Side-chain substitutions in a minibinder against a Shewanella ankyrin repeat protein

A tyrosine on a helix was the only aromatic residue in the binding site on this target, an ankyrin repeat domain-containing protein from Shewanella. The site also held aliphatic side chains, several positive charges and the start of the chain. All structures and changes in binding described here came from computation, not experiment.

Target sequence: MNLQLKALKAIYDKKPHLVAKYISAGLTGNLLNFKDGVLLRAAITSNQPEIAKAILNAGANGFVLKGEAYAAAFKQNNPALIEIMRDWAERNPSELNTIPGLGRKLGLDSVESEV

Starting sequence of the 87-residue binder: MSKKLRKLLEELLKKIDEAEEKGLPKEYADFLKEFAYSNPGDFDVMKEMLNELKKESKNPKVKEGIEELLKIVEKMKKVYLEEKANQ

Backbone model:
Amino acid sequence: MNLQLKALKAIYDKKPHLVAKYISAGLTGNLLNFKDGVLLRAAITSNQPEIAKAILNAGANGFVLKGEAYAAAFKQNNPALIEIMRDWAERNPSELNTIPGLGRKLGLDSVESEV
Amino acid sequence: MSKKLRKLLEELLKKIDEAEEKGLPKEYADFLKEFAYSNPGDFDVMKEMLNELKKESKNPKVKEGIEELLKIVEKMKKVYLEEKANQ
């Protein structure tokens, strides 16, 4: 089983040390965005903020599924998870601008470009 | 979830148990069942997981069991898309 699917299993098993191991083994960047960002989505829906942070810091796009994964974080009612996702969005304003209207949809209008 | 998708999910869970009896490792059977229950809309992820497990298995009975699982997942995907299109 490839690193992407091993990481998905590690998220379901709640083993953040394995996720970190797979990131160190080369699971970084766009590889993390496979299958509509299933890794980040799983971390969010299982309410695992440290895994979500590690995945984002390794180069995942926080706006996978046209921002639906980002929006799902707020349903968890977990301040640590919400802060991690918001901090990522603030560091990546160019990603916000790639999807028309996304800033307004997600309540990020103050981060959105004047373009 | 519709009654039709629920019936297919129950069939999928049963067939995963049968694949485990034929030699699919318990850790992967448990993972597949939990993923299928928690993410009923992620059929393409499920298919990729099953294809990777089939490719890695050396047991023909496990491969056959995985092929049965793939057929059920494809049925679920078709039903899901049809029901979503009628919404």
């Amino acid at each position: 089983m490839n690193l992407q699917l091993k990481a998905l299993k590690a998220i379901y098993d709640k083993k953040p040390h394995l996720v970190a191991k797979y990131i160190s083994a080369g699971l970084t960047g766009n590889l993390l965005n496979f299958k509509d960002g299933v890794l980040l989505r799983a971390a969010i829906t299982s309410n695992q903020p440290e895994i979500a942070k590690a995945i984002l810091n390794a180069g995942a796009n926080g706006f996978v599924l046209k921002g639906e994964a980002y929006a799902a974080a707020f349903k968890q009612n977990n301040p640590a998870l919400i802060e991690i996702m918001r901090d990522w969005a603030e560091r990546n304003p160019s990603e916000l601008n790639t999807i028309p209207g996304l800033g307004r949809k997600l309540g990020l209008d103050s981060v959105e470009s004047e373009v | 979830m519709s009654k039709k998708l629920r019936k297919l999910l129950e069939e999928l869970l049963k067939k995963i148990d049968e694949a485990e009896e034929k030699g699919l490792p318990k850790e992967y059977a448990d993972f597949l069942k939990e993923f299928a229950y928690s993410n009923p809309g992620d059929f393409d992820v499920m298919k990729e997981m099953l294809n990777e497990l089939k490719k890695e298995s050396k047991n023909p009975k496990v491969k056959e069991g995985i092929e049965e699982l793939l057929k059920i997942v494809e049925k679920m995907k078709k039903v899901y898309l049809e029901e979503k299109a009628n919404q």

The binder's second helix laid Tyr28, Phe31 and Phe35 across a surface formed by target Met1, Leu8, Lys9, Tyr12 and Val38. The following loop reached target Tyr12 and Arg41, and the third helix met target Met1, Leu5, Lys35 and Val38. Each variant was made from, and compared with, the best design so far, called the reference.

Variant 1 combined Glu34Asn and Ser38Tyr in the second helix, where Glu34 rested against target Tyr12 and Ser38 only grazed it. Computed binding went up, and the variant became the reference. Tyr38 now packed against target Tyr12, while Asn34 hardly reached it. The added ring probably covered more of the target tyrosine than serine could, although the two substitutions were not tested separately.

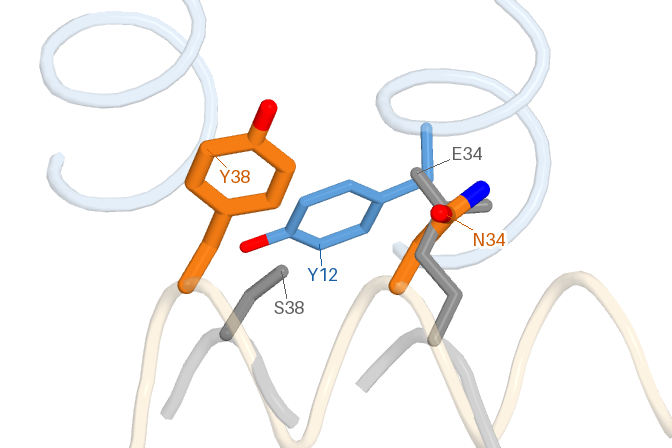
Glu34Asn and Ser38Tyr beside target Tyr12, with old side chains in gray, new ones in orange and target residues in blue. In every panel, a dashed line is a polar contact in that particular model; some don't hold up in repeat predictions, and the text doesn't count them.

Variant 2 carried Glu27Trp and Glu52Val. Binder Glu27, in the second helix, lay against target Lys9, and Glu52, in the third, brushed target Met1 and Leu5. The predicted effect was strongly negative, and the pair was dropped. The binder could not be placed reliably on the target. Removing two acids near a positively charged site may have contributed.

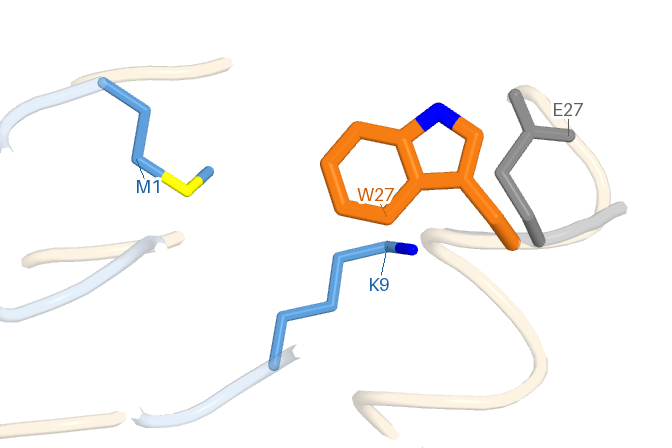
Glu27Trp near target Met1 and Lys9, with the variant laid onto the reference pose.

In variant 3, Tyr28Asp replaced a ring that touched target Lys9, and Phe35Tyr added a hydroxyl to one that touched target Leu8 and Tyr12. Together they were predicted to destabilize the complex greatly, so the reference stood. No dependable binding geometry emerged. Either the lost ring or the cost of burying a hydroxyl could have been responsible.

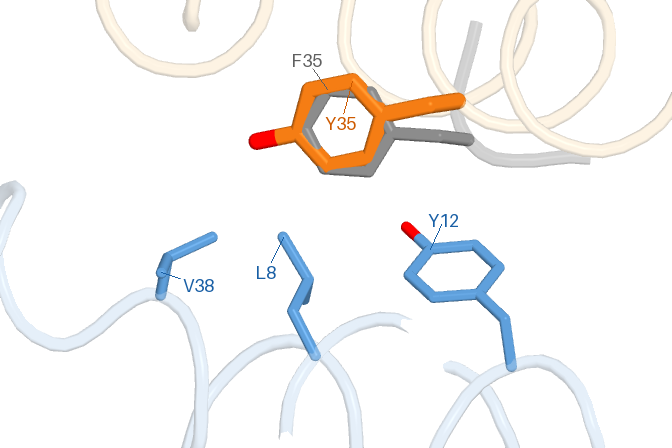
Phe35Tyr with target Leu8, Tyr12 and Val38.

Variant 4 exchanged two neighbors through Glu27Tyr and Tyr28Glu, both at positions in contact with target Lys9. Computed binding fell steeply, and the exchange was not kept. The new contacts were too uncertain to describe. Since the binder's composition was unchanged, the placement of the acid and the ring evidently mattered.

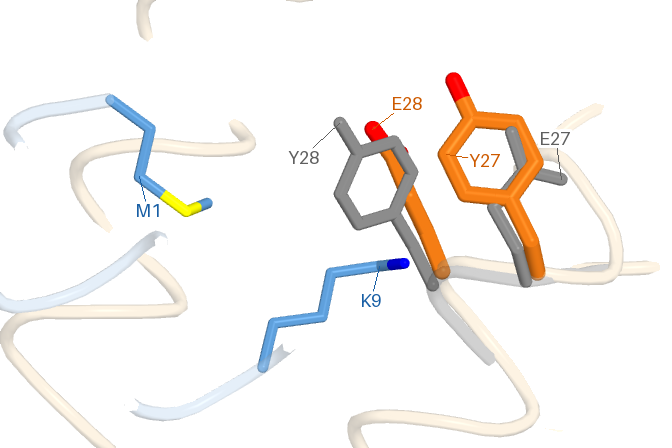
Glu27Tyr and Tyr28Glu near target Met1 and Lys9, superimposed on the reference pose.

Variant 5 made the single substitution Asn39Met in the binder's loop, where the asparagine formed a hydrogen bond to target Tyr12. It was expected to enhance affinity and was carried forward. Met39 lay against target Tyr12 and Arg41, and binder Met49 gained contact with target Met1. A flexible nonpolar chain can fit along a ring or the hydrocarbon part of an arginine, which may have outweighed the lost hydrogen bond.

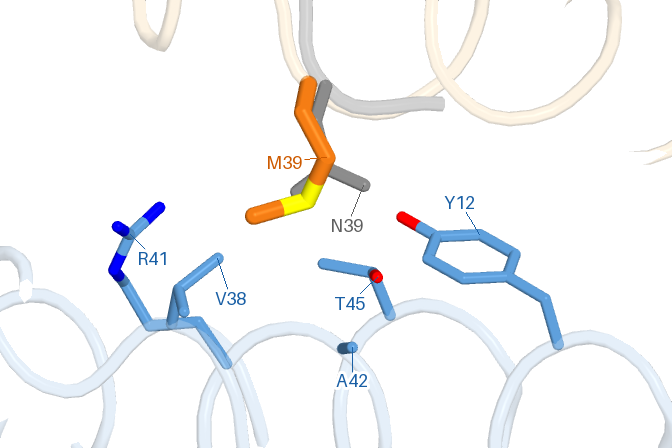
Asn39Met among target Tyr12, Val38, Arg41, Ala42 and Thr45.

Variant 6 introduced Met49Ile in the third helix, replacing a side chain that contacted target Met1 and Leu5. The predicted effect was strongly positive, and this design became the reference. Ile49 only skimmed target Leu5 and Leu8, so its own contacts did not explain the gain. Elsewhere, binder Tyr28 and Phe31 engaged target Met1 as binder Leu53 released it, and binder Asn34 settled against target Tyr12. The compact isoleucine perhaps allowed the second helix to sit more snugly.

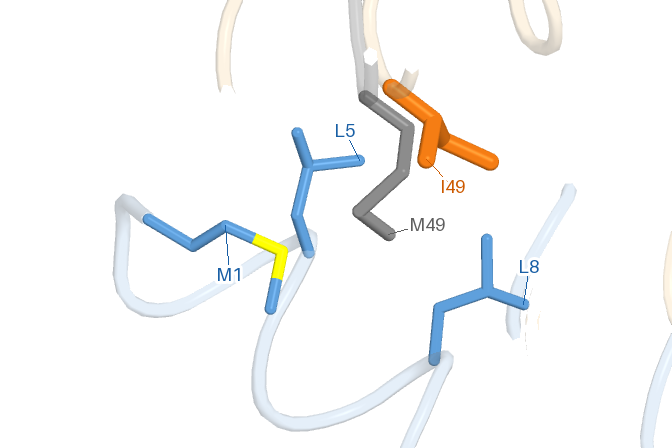
Met49Ile with target Met1, Leu5 and Leu8.

Variant 7 paired Phe31Trp with Glu52Asp. Phe31 touched target Met1, Leu8, Lys9 and Tyr12, while Glu52 touched target Leu5. The pair was expected to reduce affinity sharply and was set aside. Asp52 still met target Leu5, but Trp31 lost target Met1, and binder Tyr28, Phe35 and Tyr38 parted from target Met1, Val38 and Thr45, respectively. Such scattered losses suggested that the larger ring had shifted the helix, though the shorter acid could also have played a part.

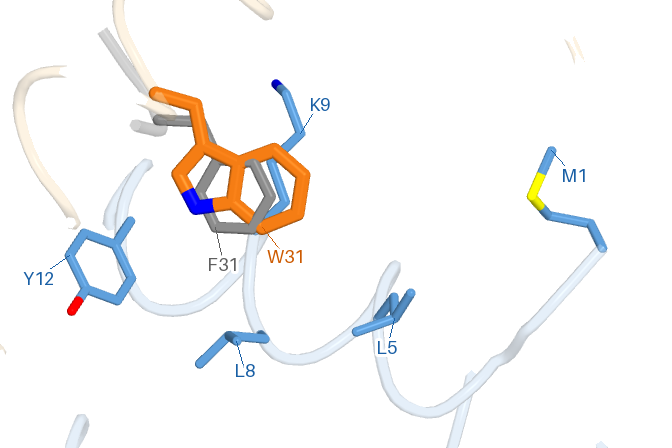
Phe31Trp with target Met1, Leu5, Leu8, Lys9 and Tyr12.

Variant 8 altered the loop with Met39Thr. In the reference, the methionine now stretched across target Arg41, Ala42 and Thr45. Computed binding went down, so methionine stayed. Thr39 touched target Ala42 and hydrogen-bonded to target Tyr12, and the backbone of binder Tyr38 gained a hydrogen bond to target Thr45. These bonds apparently did not repay the lost packing, perhaps because polar groups must give up water to form them.

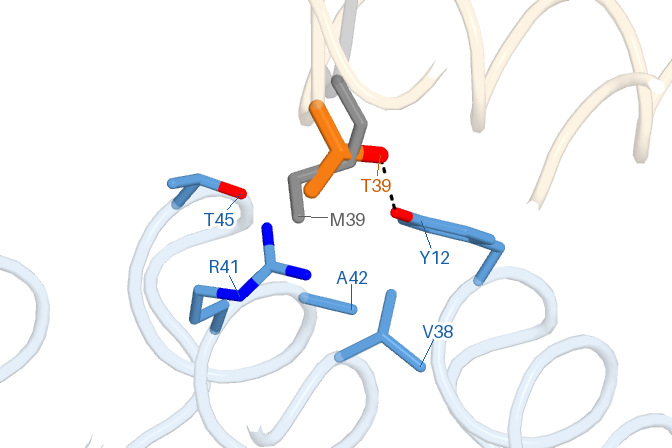
Met39Thr among target Tyr12, Val38, Arg41, Ala42 and Thr45.

Variant 9 added positive charges through Glu27Arg and Ile49Lys. Glu27 had formed a salt bridge with target Lys9, and Ile49 lay just within reach of target Leu5 and Leu8. A large destabilization was predicted, and neither substitution was retained. Although the model gave no trustworthy arrangement, both were plausible liabilities, since one replaced attraction with repulsion and the other put a charge beside leucines.

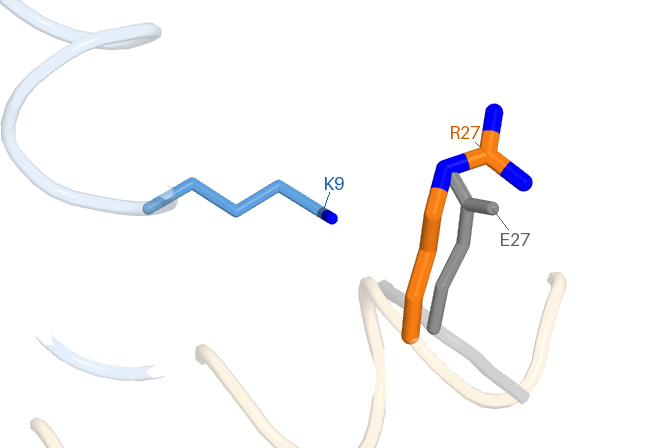
Glu27Arg near target Lys9, with the variant placed in the reference pose.

Variant 10 contained Lys4Glu and Glu48Asp. Binder Lys4, in the first helix, had no lasting contact with the target, whereas Glu48, in the third, touched target Leu5 and formed a salt bridge with target Lys35. Computed binding was essentially unchanged, and the reference was kept. Glu4 likewise stayed out of the interface, and Asp48 preserved the salt bridge but lost the leucine contact, which therefore seemed to contribute little.

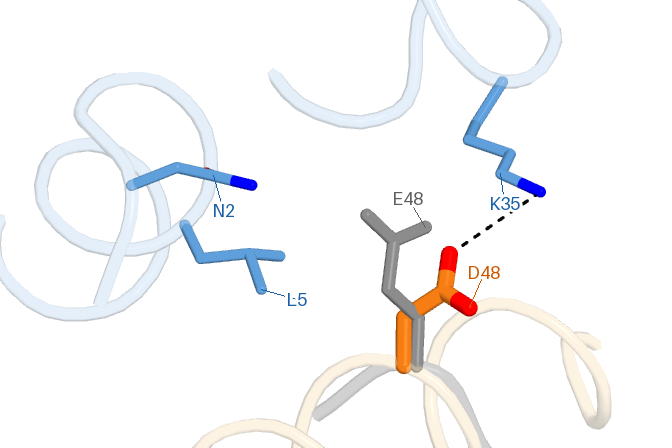
Glu48Asp with target Asn2, Leu5 and Lys35.

Variant 11 carried Tyr28Asp alone, removing a ring that rested on target Met1 and Lys9. The predicted effect was negative, and tyrosine was retained. Asp28 made only glancing contact with target Lys9. Although an acid near a lysine can be favorable, this position appeared to benefit more from a side chain large enough to cover the methionine and the lysine's hydrocarbon stem.

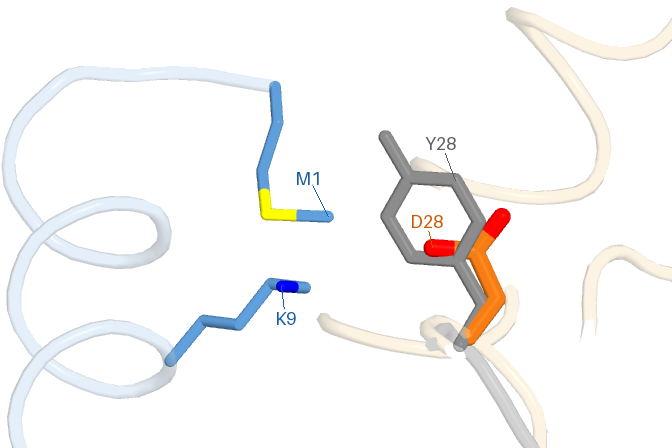
Tyr28Asp beside target Met1 and Lys9.

In variant 12, Met39Ile put a different nonpolar residue in place of the one spanning target Arg41, Ala42 and Thr45. Computed binding dropped markedly, leaving the reference in place. Ile39 held no consistent contact with the target, although binder Ile49 packed more closely on target Leu5. Isoleucine, like threonine, branches next to the backbone, so this loop position probably needed methionine's reach and flexibility as well as its hydrophobicity.

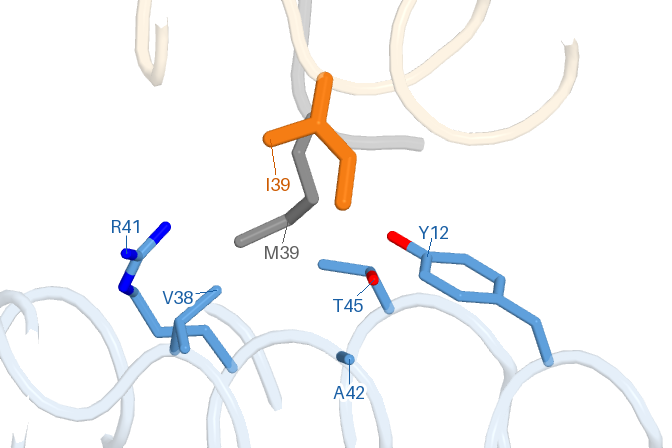
Met39Ile among target Tyr12, Val38, Arg41, Ala42 and Thr45.

Variant 13 joined Glu48Asp to Ile49Met. Glu48 contacted target Leu5 and Lys35, and Ile49 lightly touched target Leu5 and Leu8. The combination was expected to reduce affinity greatly and was discarded. Asp48 kept the salt bridge, and Met49 met target Met1 and Leu5. Target Met1 also gained binder Glu52 but lost binder Tyr28 and Phe31, while binder Tyr38 left target Thr45. Because Glu48Asp had been tolerated in variant 10, the methionine was the likelier cause, in agreement with variant 6.

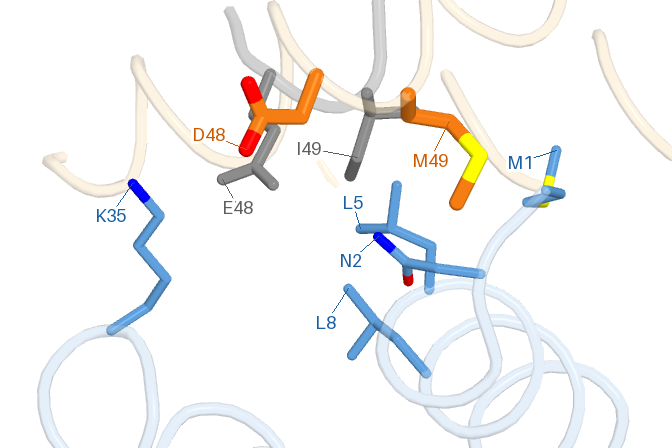
Glu48Asp and Ile49Met with target Met1, Asn2, Leu5, Leu8 and Lys35.

Variant 14 made the substitutions Phe31Ile and Phe35Val. Both rings contacted target Leu8 and Tyr12, with the first also reaching target Met1 and Lys9, and the second target Val38. The predicted effect was large and negative, so both rings stayed. Ile31 lost target Tyr12, and Val35 touched only that residue. Neighboring contacts were reshuffled, some gained and others lost. The smaller, branched side chains probably filled the center poorly, but their separate effects were unresolved.

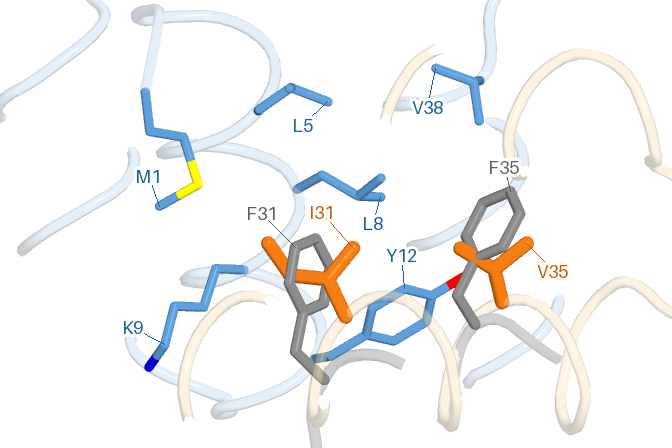
Phe31Ile and Phe35Val with target Met1, Leu5, Leu8, Lys9, Tyr12 and Val38.

Variant 15 combined Asn34His, at a position lying against target Tyr12, with Ile49Lys, at the fringe of target Leu5 and Leu8. It was predicted to destabilize the complex severely and was not adopted. Its position on the target remained uncertain. The lysine, shared with variant 9, was a natural suspect, but histidine could not be cleared.

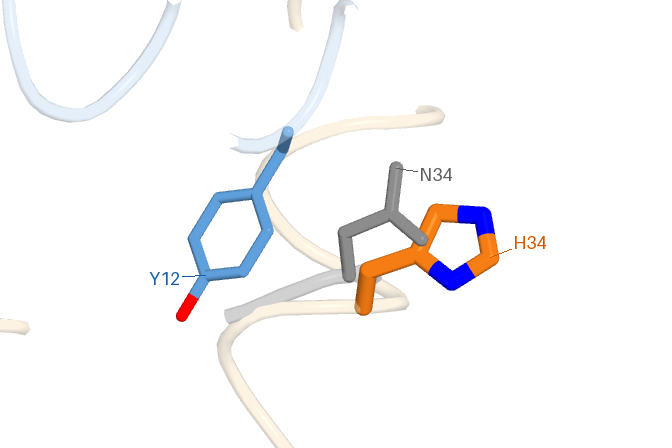
Asn34His near target Tyr12, overlaid on the reference pose.

Variant 16 carried only Ile49Asn, changing the side chain that skirted target Leu5 and Leu8. Computed binding went far down, and isoleucine remained. No reliable model of the contacts resulted. Asparagine is polar but not very different in size, so the position seemed to require nonpolar character, whether to suit the target leucines or to support the binder's own fold.

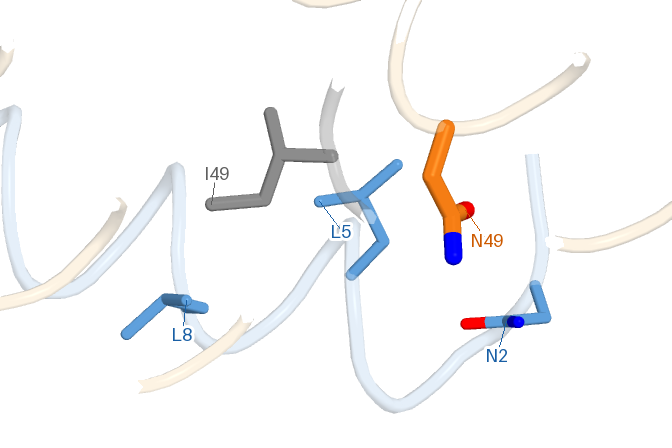
Ile49Asn with target Asn2, Leu5 and Leu8.

Variant 17 brought together Tyr28Gln and Tyr38His. Tyr28 lay on target Met1 and Lys9, and Tyr38 on target Tyr12, Thr45 and Ser46. The pair was expected to reduce affinity, and the reference was unchanged. Gln28 made no persistent contact. His38 still touched target Tyr12 and Ser46 and hydrogen-bonded to the backbone of target Thr45, a residue that binder Met39 no longer reached. Lost packing at binder position 28 would fit variant 11, though histidine may have shared the cost.

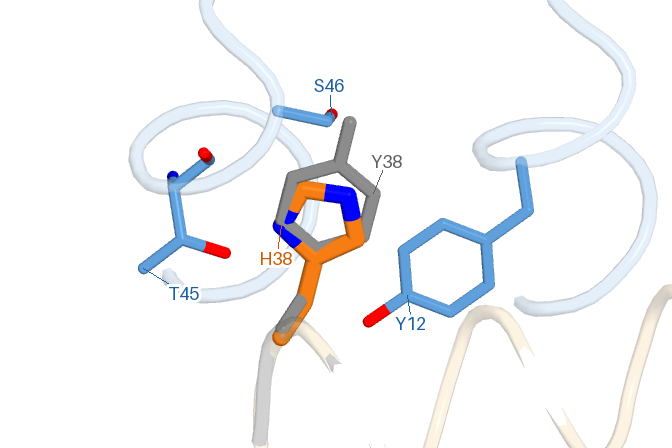
Tyr38His beside target Tyr12, Thr45 and Ser46.

The best design overall was variant 6, which carried Glu34Asn, Ser38Tyr, Asn39Met and Met49Ile. Its computed binding was far above that of the starting design, and its interface was predicted with confidence.

Its sequence: MSKKLRKLLEELLKKIDEAEEKGLPKEYADFLKNFAYYMPGDFDVMKEILNELKKESKNPKVKEGIEELLKIVEKMKKVYLEEKANQ

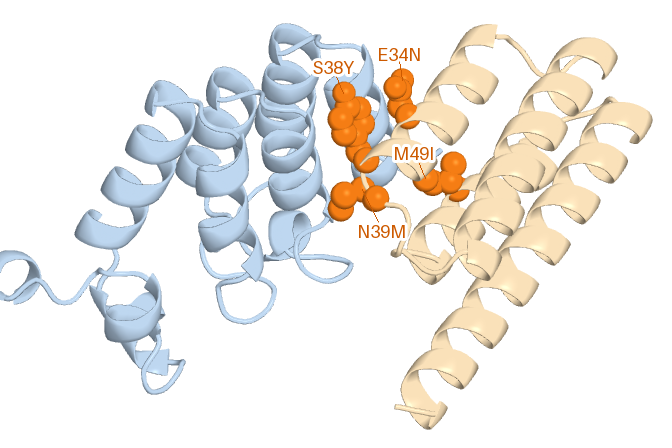
The whole final complex, with the target in pale blue, the binder in pale orange and the side chains that differ from the start as orange spheres.

Taken together, the predictions favored an aromatic face on the binder's second helix, with Phe31 and Phe35 over target Leu8 and Tyr12, Tyr28 over target Met1 and Lys9, and Tyr38 beside target Tyr12, Thr45 and Ser46. Of these, only Tyr28 was tested alone. They also favored a long, unbranched methionine at binder position 39 and a compact, nonpolar isoleucine at position 49. Binder Glu27, Asp42 and Glu48 complemented target Lys9, Arg41 and Lys35, respectively, and aspartate appeared acceptable at position 48.

The predictions disfavored small polar replacements at binder position 28, branching near the backbone at 39, and polar or longer side chains at 49. On the weaker evidence of paired substitutions, they also argued against altering the rings at 31 and 35 or removing the acid at 27. In these models, well-fitted nonpolar packing generally counted for more than an added hydrogen bond.